The target is a YcxB-like C-terminal domain-containing protein from Clostridia.

Target sequence: MMEPVYYMEYSESFKIVNEMYTALYKYRNTKAWGPFKVQDIRTKAYEEARKRWAELKRISRKERTVKVSFCEDGFTCVTGDVTQEFSYGEIECICETDTTLALVADKRRKKEGFIALKKGSVKGKNLADLKEFLLKKCTKAGGSIQYL

Starting binder: NISKEEKEKILNGIIEAIYMAYEKMKSKGVNSKKIEFRLKRLQKRLKKFQKISQMMDDDDDDDDEDDEDDEEELLYLVQLFYEEAKIILELLQ

All structures and binding outcomes here are computed predictions, not measurements.

The first variant changes the binder's R to P at position 38, E to D at 65 and D to S at 66. It ranks far lower than the starting design, which remains the baseline. P38 still meets the target's F36 but loses the salt bridge to D40. D65 gives up only faint contacts, while S66 loses the target's K57 and a salt bridge to R64. Lost charge pairs or a proline straining helix 2 could each contribute.

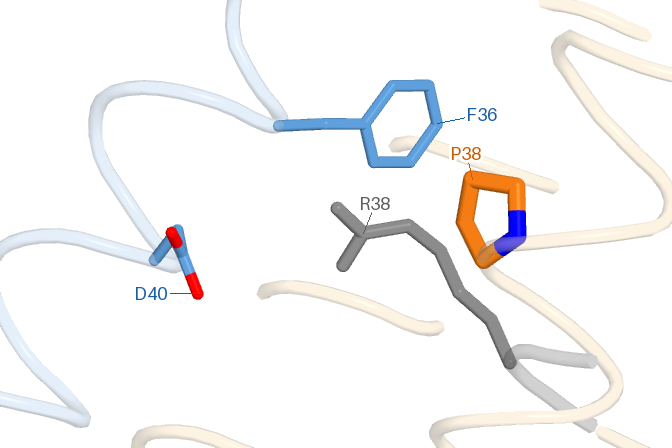
R to P at position 38, with the old side chain in gray, the new one in orange and the target's F36 and D40 in blue. Only one of the repeated predictions is pictured each time, with dashes for its possible hydrogen bonds; the text goes by what most predictions agree on, which may be fewer bonds.

E to R at position 84 makes the design much less likely to bind, by the model. The glutamate, in helix 3, lies against the target's Q39. With arginine there, the binder cannot be placed reliably, so there are no new contacts to explain the drop.

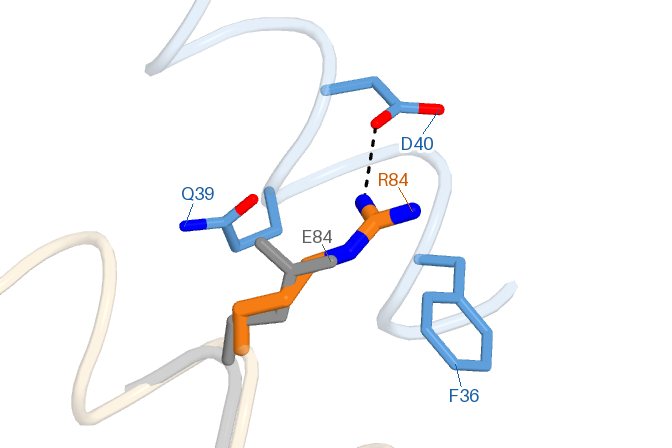
E to R at position 84, near the target's F36, Q39 and D40.

I to F at position 87 is expected to hurt badly. Both side chains rest on the target's P35 and F36, but the binder's L91 now loses P35, and L80 loses a backbone hydrogen bond to the target's Q39. The ring may be too bulky for helix 3 to settle as before.

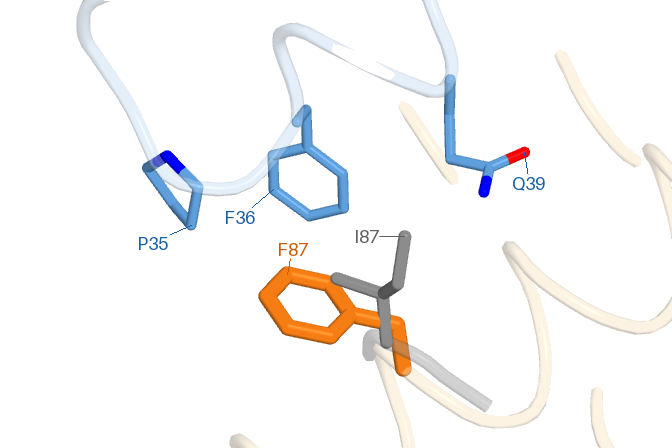
I to F at position 87, with the target's P35, F36 and Q39.

Next door, I to T at position 88 comes out far behind in the prediction. Isoleucine sits against the target's F36, whereas the smaller, polar threonine only grazes it. That aromatic ring probably prefers a larger hydrocarbon partner.

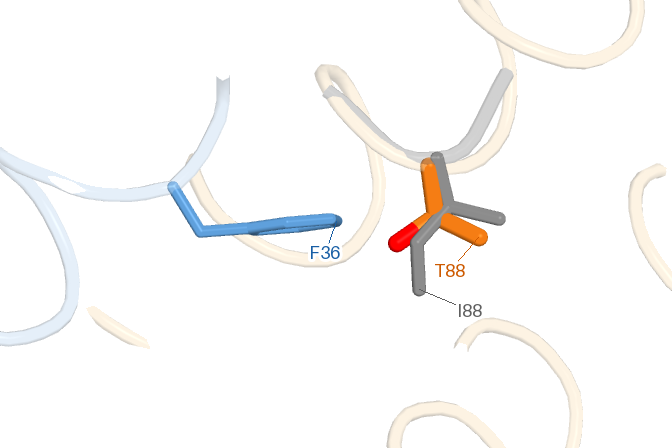
I to T at position 88, beside the target's F36.

Combining D to M at position 66, E to W at 73 and I to V at 87 is predicted to be strongly deleterious. In the baseline, D66 and E73 form salt bridges with the target's R64 and R50, and I87 covers its P35 and F36. Removing both acids is a plausible cost, but the modelled complex is too uncertain to tell.

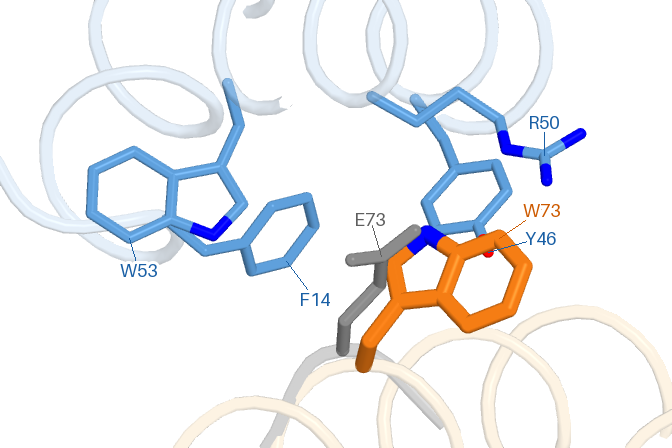
E to W at position 73, overlaid on the baseline pose, with the target's F14, Y46, R50 and W53.

On its own, R to Q at position 38 ranks far lower. Like proline, glutamine keeps contact with the target's F36 and loses the salt bridge to D40. Glutamine is comfortable in a helix, so the missing charge looks like the shared problem, even though the binder's R41 picks up D40 in both variants.

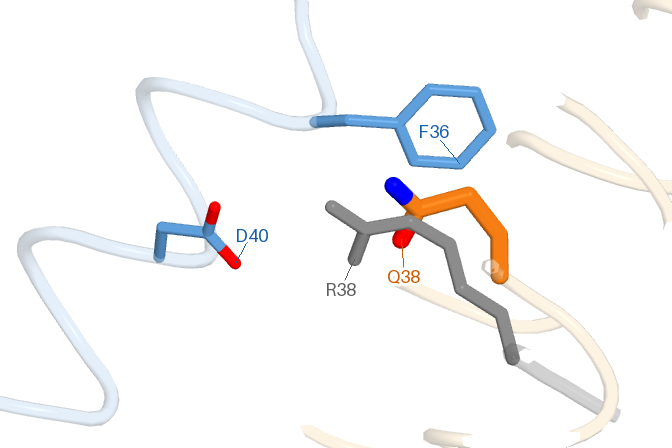
R to Q at position 38, with the target's F36 and D40.

D to N at position 69 comes out ahead in the prediction and becomes the baseline. The aspartate, in helix 3, contacts only the target's W53. Asparagine keeps that, reaches S13 and F14, and hydrogen bonds to the F14 backbone. A neutral amide, which can donate hydrogen bonds as well as accept them, may suit this aromatic neighborhood better than a charge. Elsewhere, the binder's R41 gains the target's D40 and T43, while R38 and I88 slip off its F36.

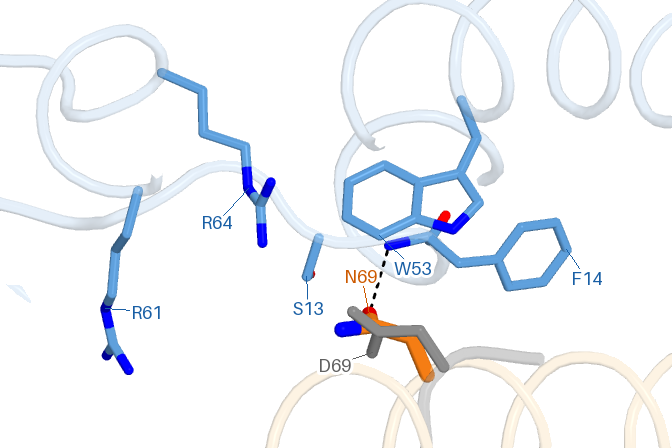
D to N at position 69, near the target's S13, F14 and W53.

With N69 in place, the next variant adds K to R at position 44, K to Y at 48 and I to L at 88. It is more likely to bind, by the model, and all three mutations join the baseline. R44 forms a salt bridge to the target's E47, where lysine had no lasting partner. Y48 replaces a positive charge close to the target's R50 with a ring that lies against Y46, E47 and R50 and hydrogen bonds to E47. L88 restores contact with the target's F36. Each change makes chemical sense, but their contributions cannot be separated.

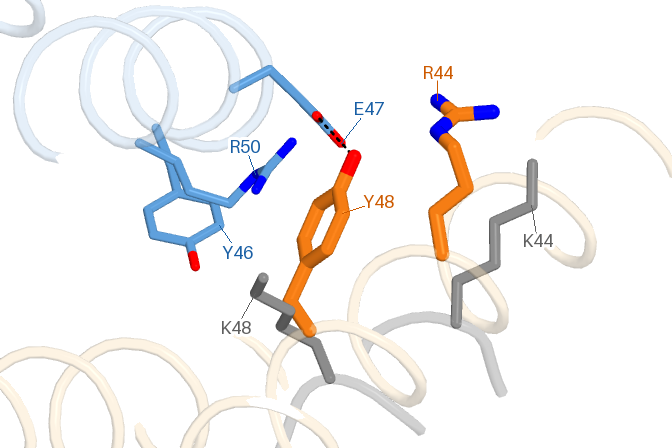
K to Y at position 48 and K to R at 44, with the target's Y46, E47 and R50.

Y to F at position 76 is expected to hurt. The ring still nestles among the target's F14, N18, R42 and Y46, but without its hydroxyl it loses the hydrogen bond to R42. That may be part of the cost, along with the binder's R38 and L88 losing the target's F36.

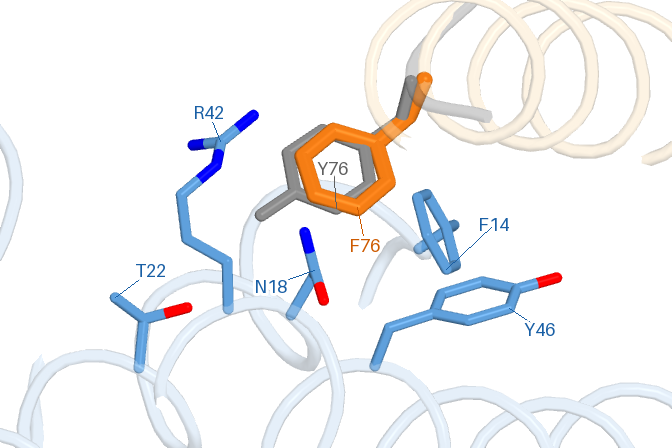
Y to F at position 76, among the target's F14, N18, R42 and Y46.

A variant with R to T at position 38, I to V at 52 and E to I at 84 ranks far below the baseline. The original I52 and E84 only brush the target, while R38 pairs with its D40. No dependable arrangement emerges for the variant, though the result fits the earlier losses of R38.

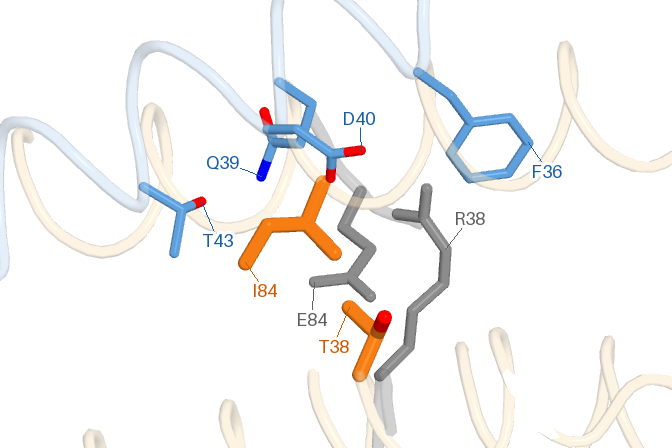
R to T at position 38 and E to I at 84, overlaid on the baseline pose, with the target's F36, Q39, D40 and T43.

K to R at position 7 is predicted to be deleterious. Neither side chain, over in helix 1, makes a sustained contact with the target. The binder's R38 and L88 lose the target's F36, but nothing local explains why.

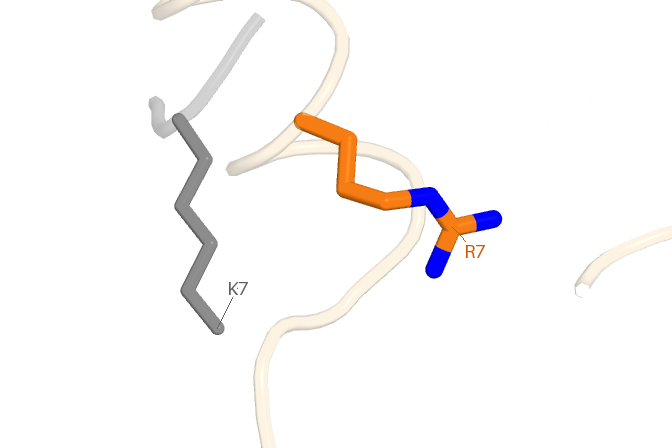
K to R at position 7, with the old binder overlaid on the new pose and no target residue near enough to draw.

Y to F at position 76 returns alongside E to D at 83 and I to L at 87, and the combination ranks about level with the baseline. F76 loses the target's R42, D83 keeps a salt bridge to it, and L87 adds the target's P35 to its contacts with F36 and Q39. The companion mutations seem to offset the missing hydroxyl, but none is carried forward.

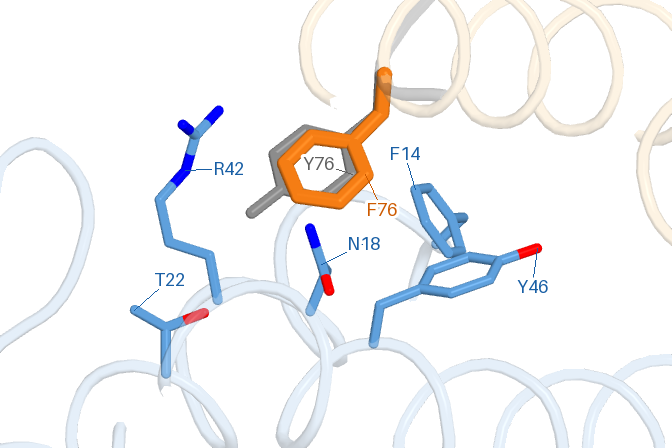
Y to F at position 76 in the combined variant, with the target's F14, N18, R42 and Y46.

E to D at position 65 is predicted to be neutral. Glutamate forms a salt bridge with the target's R61, while the shorter aspartate only skims R61 and R64. That bridge apparently adds little.

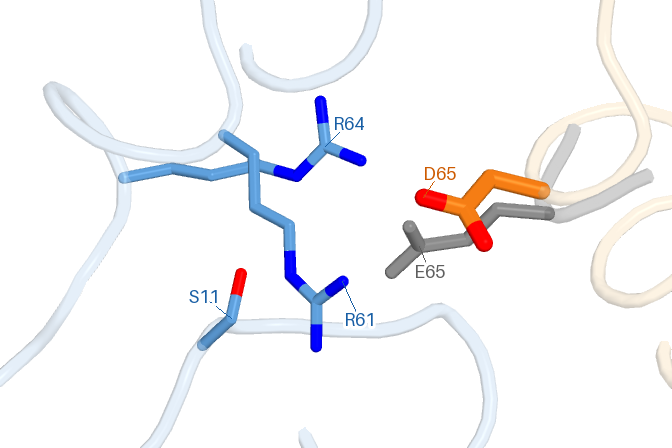
E to D at position 65, near the target's S11, R61 and R64.

Changing E to A at position 72 leaves the ranking essentially unchanged. Glutamate leans on the target's F14 and K15, and alanine retains just a trace of the F14 contact, suggesting that the long side chain is dispensable.

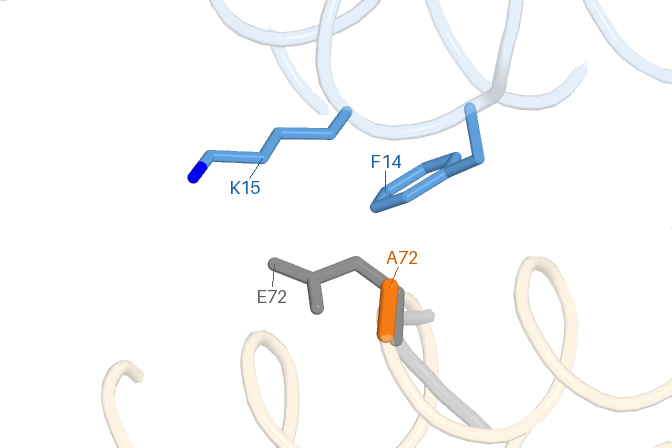
E to A at position 72, beside the target's F14 and K15.

Alone, E to D at position 83 is expected neither to help nor to hurt. Either acid reaches the target's R42. This hints that L87 supplied the compensation for F76 earlier, although that leucine is never tested by itself.

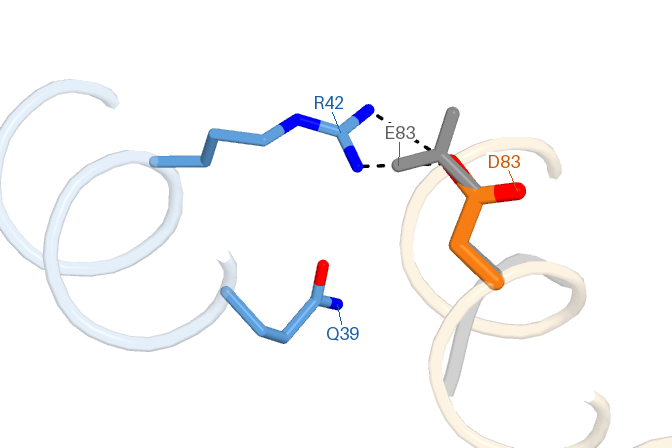
E to D at position 83, with the target's Q39 and R42.

Together, R to K at position 41, R to K at 44 and Y to N at 48 come out behind in the prediction. The lysines preserve the salt bridges to the target's D40 and E47, but K41 loses its T43, and N48 keeps its R50 while giving up Y46 and E47. The lost ring is a reasonable suspect, though this variant does not isolate it.

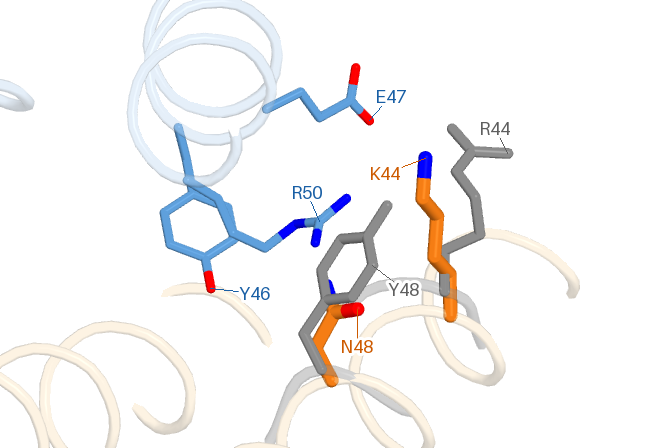
Y to N at position 48 and R to K at 44, with the target's Y46, E47 and R50.

The best design overall carries D to N at position 69, K to R at 44, K to Y at 48 and I to L at 88. It ranks higher than the start, and its interface is predicted with confidence.

Final binder: NISKEEKEKILNGIIEAIYMAYEKMKSKGVNSKKIEFRLKRLQRRLKYFQKISQMMDDDDDDDDEDDENDEEELLYLVQLFYEEAKILLELLQ

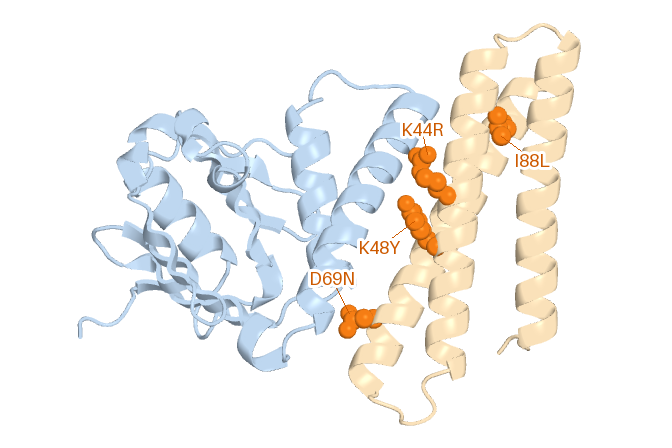
The whole final complex, with the target in pale blue, the binder in pale orange and side chains that differ from the start as orange spheres.

The predictions favor a binder whose helix 2 presents positive charges to the target's D40 and E47, through arginine at 38 in particular, supported by 41 and 44. Nearby, at 48, the top design offers the target's Y46 and R50 a tyrosine ring instead of another positive charge.

On helix 3, they favor an amide at 69 for the target's F14 backbone and a tyrosine at 76 for its R42, which either acid at 83 can also reach. Leucines at 77 and 80 cover the target's Y46, and aliphatic side chains at 87, 88 and 91 surround its F36. Positions 65 and 72 tolerate shorter residues. The changes to avoid, by the model, are removing the charge at 38, placing arginine at 84, putting a bulky ring at 87 and making 88 small and polar.